Mutating a minibinder against a DUF4160 domain-containing protein

The target was the DUF4160 domain-containing protein from Azospirillum sp. TSO22-1.

Target sequence: MPTVHRQDGFRFYFYSHEPNEPAHVHVDRSGASAKVWLTPVQVAVNMGYSAHELTEVLRIVRGRREKLLEEWHGFFGTQG

Starting binder sequence: MSKRAIAKLFYDAVNRGEATAEELKAIKKLIREFGGDEKIEKIADKIAEGKKLSFKEVQEAEKFIEKAYKEAAEDEDD

Here is the predicted structure of the unmutated complex.
Amino acid sequence: MPTVHRQDGFRFYFYSHEPNEPAHVHVDRSGASAKVWLTPVQVAVNMGYSAHELTEVLRIVRGRREKLLEEWHGFFGTQG
Amino acid sequence: MSKRAIAKLFYDAVNRGEATAEELKAIKKLIREFGGDEKIEKIADKIAEGKKLSFKEVQEAEKFIEKAYKEAAEDEDD
């Protein structure tokens, strides 16, 4: 599970198997986990983050959306 | 193993695309306890068999997992 970004204690990463899903990133901190779509940015799954914490996660993901998409496509090779 | 830990196990299994036999047993117990239906049962079986899930199946699994995690947290007072 390669880490693609760390910020404010959050770890942003991809699962390494080839998905049949739209581009997304997983984010873990202190036992909480979330899955966040990138096109558009929105929460797919939340396990343990408060509304405030999710707001912070989404702010970070929105600010890095293009970079995360580049990393996704570079990792999975889904240039269409 | 707590119900939240098992919900996390199922989440990881969906995203890895695989589960061990022991993980499958725990996942099926969670499905039974939190009212998962035949669709969720089949999804768990597909993961353990190494079969790929459709996007719709992933979404169905994720919806159930999030519900189970939230309900488990609400059962754990103090």

All structures and binding outcomes here were predicted by computation, and none was measured.

Mutant 1. R16→D in helix 1 and I65→F in helix 4 scored below the starting binder, which remained the working design. D16 still lay against target Y15 but lost the hydrogen bond from its backbone to target H17. F65 rested on target M47, which I65 had only grazed. The lost bond may have outweighed the added hydrophobic contact, though neither mutation was tested alone.

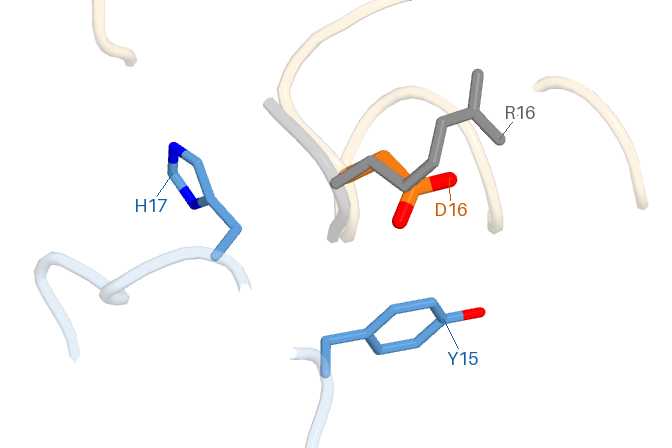
R16→D near target Y15 and H17, with the old side chain in gray, the new one in orange and target residues in blue. Dashes in these pictures mark polar contacts in a single prediction; the text goes by what most predictions agree on, which may be fewer bonds.

Mutant 2. The loop mutations D37→S and K52→P left predicted affinity about the same and were not kept. Binder position 37 had no lasting contact with the target in either form. K52 had only brushed target E18, so there was probably little to lose when proline gave up that contact.

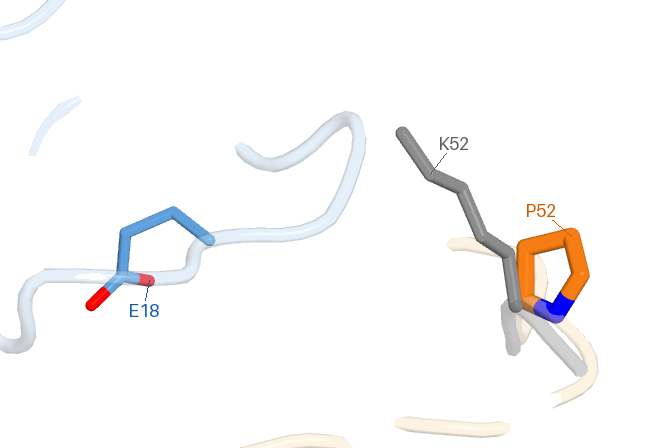
K52→P, shown with target E18.

Mutant 3. With Y11→L and N15→V, both in helix 1, predicted affinity fell sharply. Y11 had hydrogen-bonded to target H26 and lain against target V45 and M47, while N15 had contacted target Y15, H17 and H26. The mutant could not be placed reliably on the target. Neither new side chain can form hydrogen bonds, a plausible drawback on this partly polar surface.

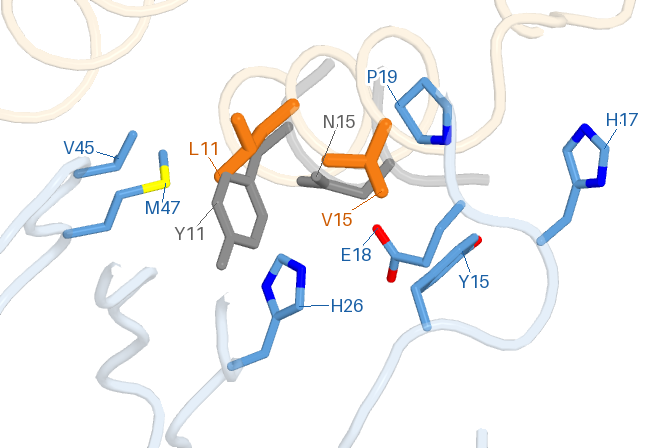
Y11→L and N15→V among target Y15, H17, H26, V45 and M47.

Mutant 4. Y11→F and R16→P in helix 1, with E62→M and Y69→F in helix 4, underperformed by a wide margin in silico. No dependable bound model emerged. F11 lacked the hydroxyl for bonding to target H26, and M62 lacked the charge for E62's salt bridge with target K35. Proline can also distort a helix, so several causes were possible.

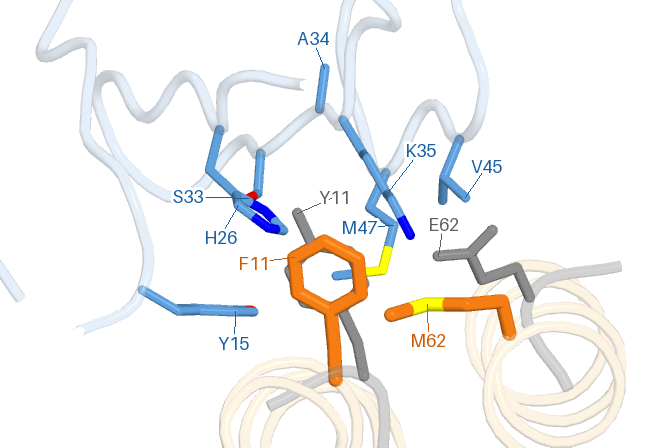
Y11→F and E62→M beside target H26, K35, V45 and M47.

Mutant 5. The helix 4 pair E62→W and E66→D was predicted to destabilize the complex severely. E62 had paired with target K35 and touched target V45, and E66 had hydrogen-bonded to the backbone of target N46. The new binding mode was uncertain, but bulky, neutral tryptophan could not have kept the salt bridge, and the shorter aspartate may have fallen short of that backbone.

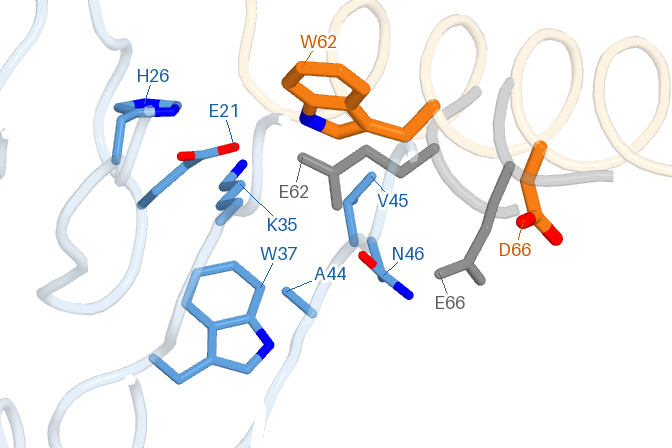
E62→W and E66→D near target K35, V45 and N46.

Mutant 6. K8→R and R16→E in helix 1, with E66→Q and Y69→W in helix 4, outperformed the starting binder in silico and became the working design. K8 had hydrogen-bonded to target S33 and touched target M47, whereas R8 formed a hydrogen bond to target Y13 and a salt bridge with target D28. E16 preserved the contacts with target Y15 and H17 despite the charge reversal. Q66 kept the bond to the target N46 backbone and added contact with target V45, while W69 stayed on target M47 but left target G48. Arginine's broad guanidinium group, able to engage a hydroxyl and a carboxylate together, may have contributed, but its effect was not isolated.

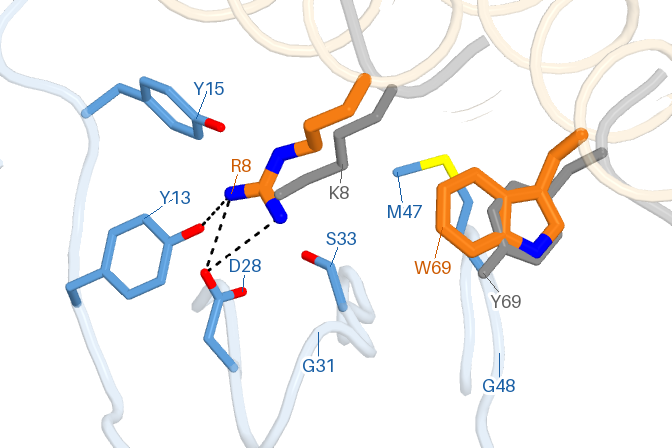
K8→R and Y69→W with target Y13, D28, S33, M47 and G48.

Mutant 7. Y11→E, D12→V and N15→D in helix 1, plus V58→E in helix 4, scored far below the working design. The complex could not be modelled with confidence. The mutations removed side chains that had hydrogen-bonded to target H26, Y15 and K35. In the old orientation, E11 would also have faced the nonpolar target V45 and M47, and E58 the acidic target E21, both likely mismatches.

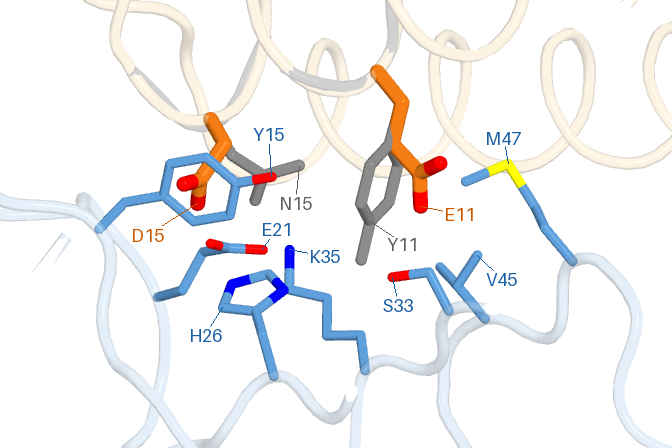
Y11→E and N15→D, overlaid on the working design's pose, near target Y15, H26, K35, V45 and M47.

Mutant 8. Predicted affinity fell steeply with Y11→F and N15→Q in helix 1 and E62→K and Q66→H in helix 4. With no trustworthy bound structure, only the old contacts offered clues. The tyrosine hydroxyl facing target H26 was again missing, and K62 would have turned an attraction to target K35 into a repulsion.

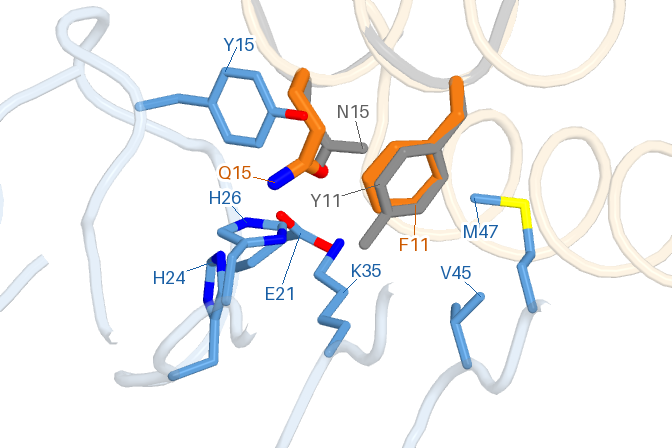
Y11→F and N15→Q, superimposed on the working design's pose, beside target Y15, H26, K35 and M47.

Mutant 9. Y11→I, D12→Y and N15→R in helix 1, with E18→H in the following loop, underperformed heavily in silico. I11 kept contact with target M47 but lost target H26 and V45. Y12 hydrogen-bonded to target D28 instead of target Y15, and R15 to target S33 instead of target K35, while H18 made no stable contact. Binder R8, although unchanged, gave up target Y13 and D28 for the backbone of target G31. The new bonds apparently could not replace the network they displaced.

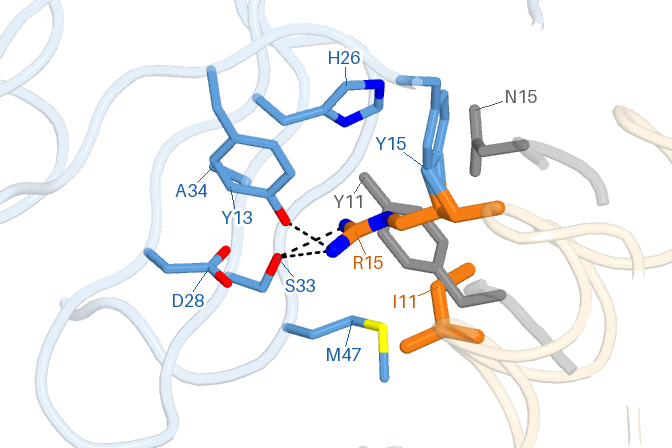
N15→R and Y11→I among target Y15, H26, S33 and M47.

Mutant 10. S54→N in the loop before helix 4 and V58→K within that helix scored about level with the working design and were not adopted. K58 added a salt bridge to the existing contact with target E21, and N54 lost a faint contact with target N20. Elsewhere, binder N15 let go of target H26 and K35, which may have offset the new charge pair.

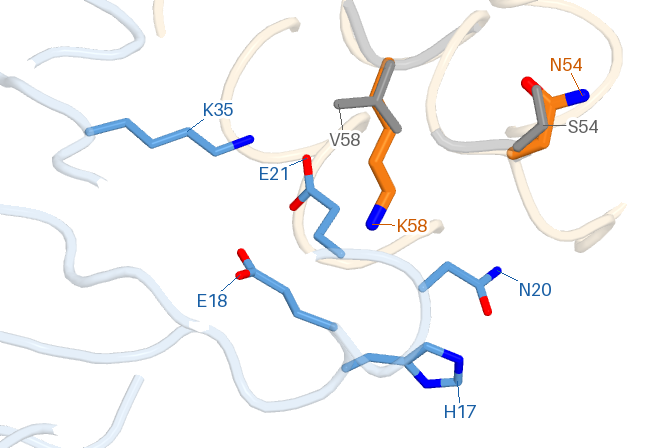
V58→K and S54→N near target N20, E21 and K35.

Mutant 11. R8→K in helix 1 and W69→Y in helix 4, both reversions to starting residues, were predicted to destabilize the complex. K8 lay against target S33 and M47, without arginine's bonds to target Y13 and D28. Y69 retained target M47 and added target G48. The contacts pointed to position 8 as the likelier cause, although the comparison tested only the pair. R8 and W69 were retained.

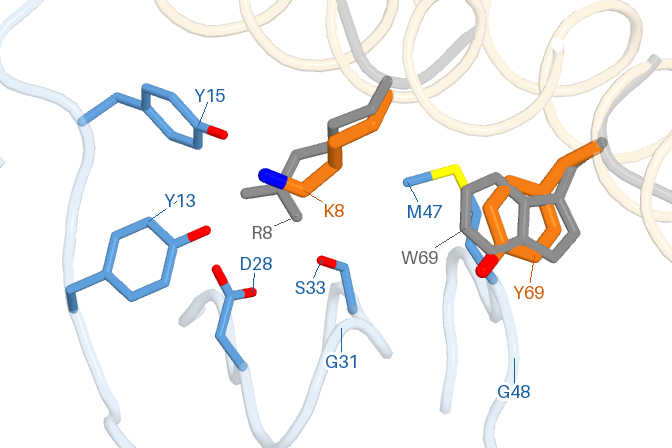
R8→K and W69→Y with target Y13, D28, S33, M47 and G48.

Mutant 12. With N15→H in helix 1 and the loop mutation K52→P, predicted affinity held roughly steady, and the working design was unchanged. H15 nestled against target Y15, H26 and K35, giving up asparagine's hydrogen bond to that lysine, and binder Y11 gained packing against target H26. P52 lost the contact K52 had made with target N20. These shifts may have been minor or may have cancelled out.

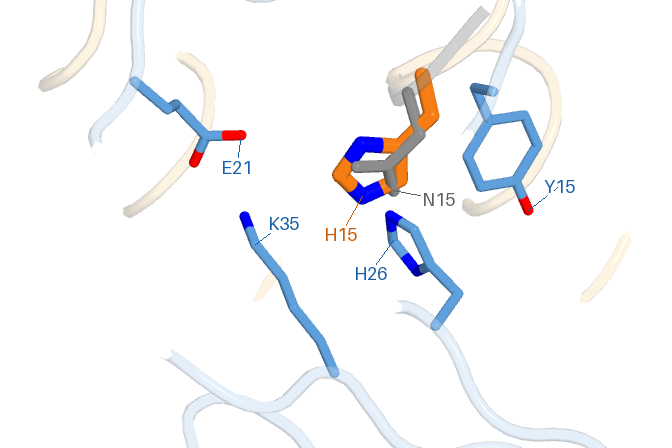
N15→H beside target Y15, E21, H26 and K35.

Mutant 13. R8→Q and E16→N in helix 1, G17→Y in the next loop and F55→L in helix 4 scored far below the working design. Q8 hydrogen-bonded to target S33 in place of target Y13 and D28. L55 still touched target P22 and W37 but no longer reached target E21. N16 lay against target Y15 and H17 without the earlier backbone bond, and Y17 picked up target P19 and the N20 backbone. The extra loop contacts seemingly did not make up for the losses.

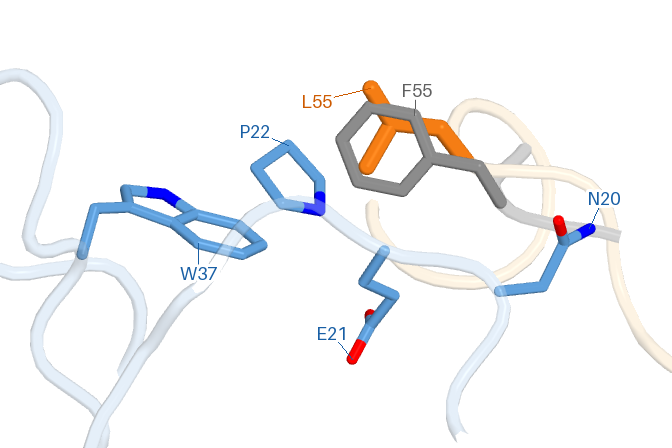
F55→L near target N20, E21, P22 and W37.

Mutant 14. With N15→H in helix 1 and V58→I in helix 4, predicted affinity rose, and this mutant became the working design. As in mutant 12, H15 sat against target Y15, H26 and K35, and binder Y11 gained packing against target H26. I58 touched target E21, as valine had. Because N15→H had brought no net gain alongside K52→P, the slightly larger isoleucine may have made the difference, alone or together with histidine. No new contact partner at position 58 accounted for it.

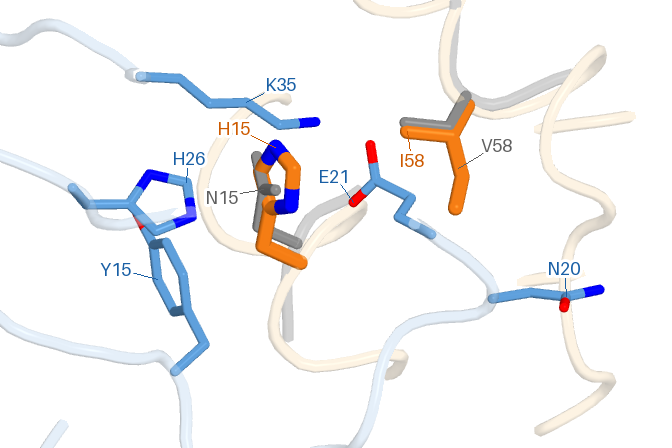
N15→H and V58→I with target Y15, E21, H26 and K35.

Mutant 15. D12→F, H15→D and E16→Q in helix 1, plus W69→I in helix 4, were predicted to destabilize the complex greatly. The binder's placement was left unresolved. F12 could not have reproduced D12's hydrogen bond to target Y15. Losing the H15 ring beside target H26 and the W69 ring over target M47 and G48 probably reduced packing as well.

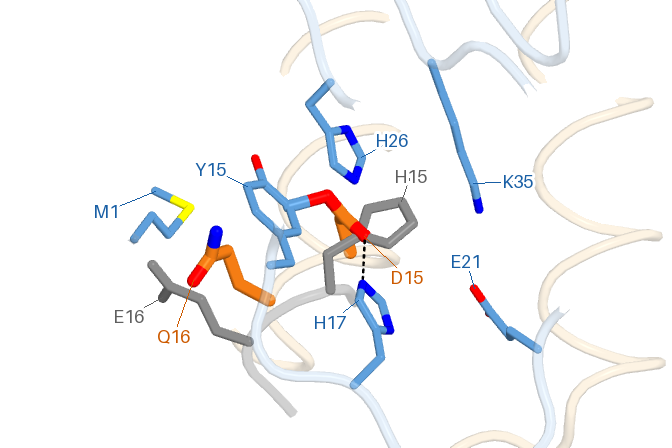
H15→D and E16→Q near target Y15, H17, H26 and K35.

Mutant 16. The loop mutation D37→S and the helix 3 mutation K42→R performed on a par with the working design in silico and were not carried forward. Neither position engaged the target consistently before or after, which fitted the neutral result.

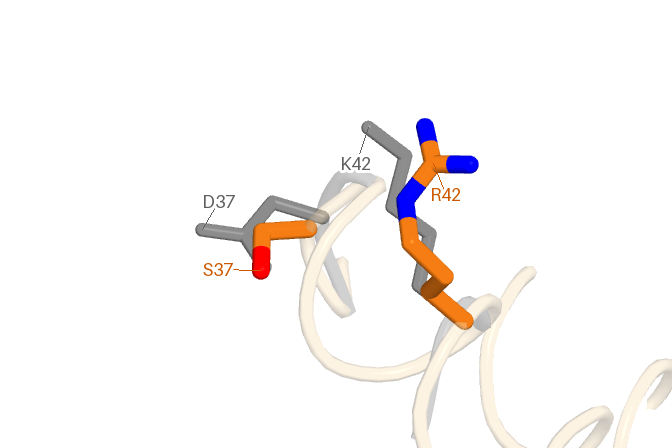
D37→S and K42→R, with no target residue near enough to be drawn.

Mutant 17. E16→D at the end of helix 1 and G17→I in the adjoining loop scored below the working design. D16 stayed against target Y15, and I17 made fuller contact with target H17 than glycine had, so the contacts did not explain the decline. The backbone may have been responsible: aspartate favors helices less than glutamate, and isoleucine cannot easily adopt the turn conformations open to glycine.

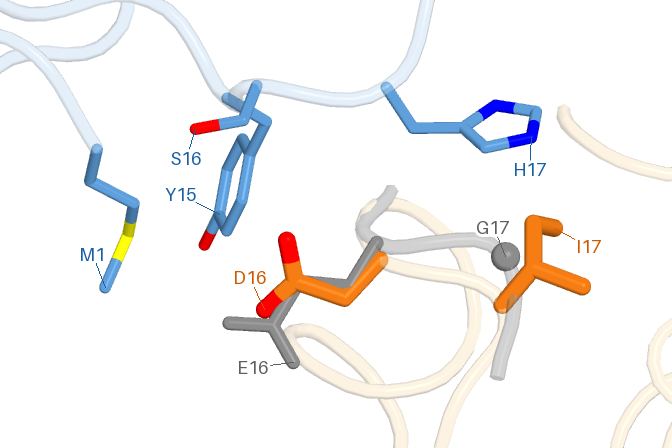
E16→D and G17→I beside target M1, Y15, S16 and H17.

Mutant 18. For R8→Y, Y11→H and H15→F in helix 1, combined with I58→L in helix 4, predicted affinity fell drastically. No convincing bound arrangement was found. Y8 could not have kept the salt bridge with target D28, and the smaller H11 may have failed to span target H26, V45 and M47 as tyrosine had. The individual effects could not be separated.

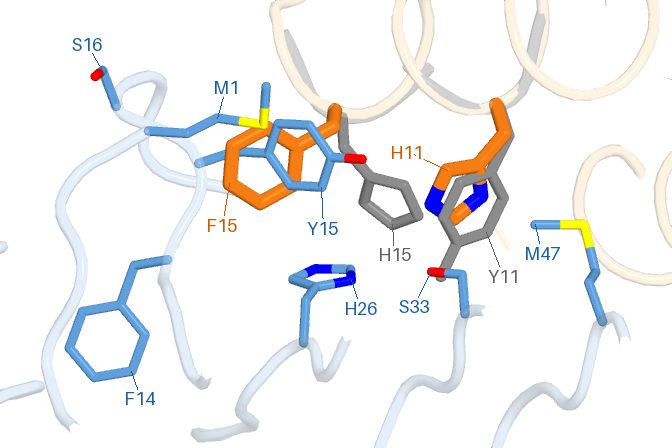
Y11→H and H15→F, overlaid on the working design's pose, near target Y15, H26, S33 and M47.

Mutant 19. The loop mutations L53→E and S54→N, with E62→A and I65→F in helix 4, underperformed severely in silico. The modelled complex was too uncertain to reveal new contacts. L53 and S54 had only skimmed target N20, and I65 target M47, whereas E62 had held target K35 and V45. Trimming that glutamate was thus a likely contributor, although a charge in place of L53 could also have disturbed the binder's own fold.

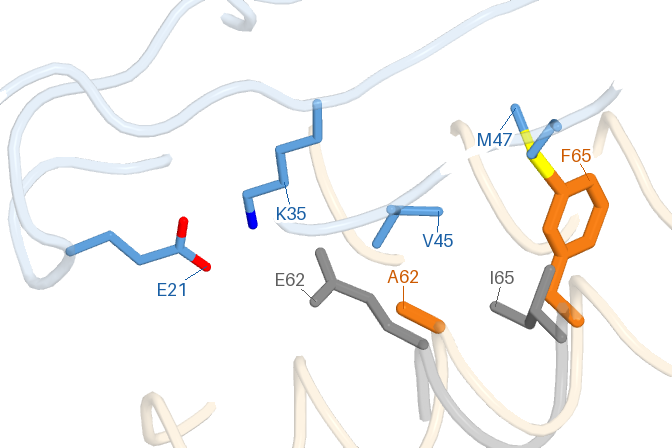
E62→A and I65→F with target E21, K35, V45 and M47.

The best design overall was mutant 14, which scored above the starting binder and had a confidently predicted interface. It carried K8→R, R16→E, E66→Q and Y69→W from mutant 6, together with N15→H and V58→I.

Final binder sequence: MSKRAIARLFYDAVHEGEATAEELKAIKKLIREFGGDEKIEKIADKIAEGKKLSFKEIQEAEKFIQKAWKEAAEDEDD

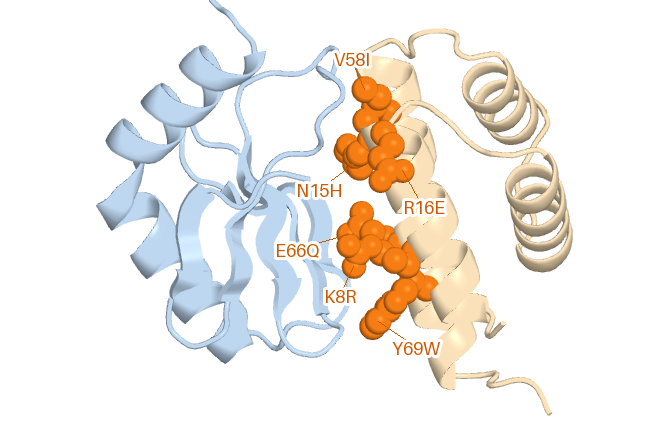
The whole final complex, with the target in pale blue, the binder in pale orange and the side chains that differ from the start as orange spheres.

The predictions favored a binder that met the target's strands and nearby loops with helices 1 and 4. On helix 1, they favored arginine at 8 to link target Y13 and D28, tyrosine at 11 to bond with target H26 while covering target V45 and M47, and aspartate at 12 to bond with target Y15. Histidine or asparagine suited position 15, and glutamate followed by glycine suited 16 and 17.

On helix 4, the favored set was phenylalanine at 55 against target E21, P22 and W37, isoleucine at 58 beside target E21, and glutamate at 62 to pair with target K35, despite the like charge of target E21 nearby. Glutamine at 66 reached the target N46 backbone, and tryptophan at 69 covered target M47 and G48.

Because mutations always came in groups, these preferences remained inferences. The predictions argued most strongly against replacing binder Y11, D12 or E62, since every mutant that did so scored far lower, even those with phenylalanine at 11. Mutants with aspartate at binder position 15 or 16, or a bulky residue at 17, also underperformed in silico. Changes at binder positions 37, 42 and 52 offered no evident benefit, and new contacts generally did not raise predicted affinity when the bonds to target Y13, D28 or H26 were lost.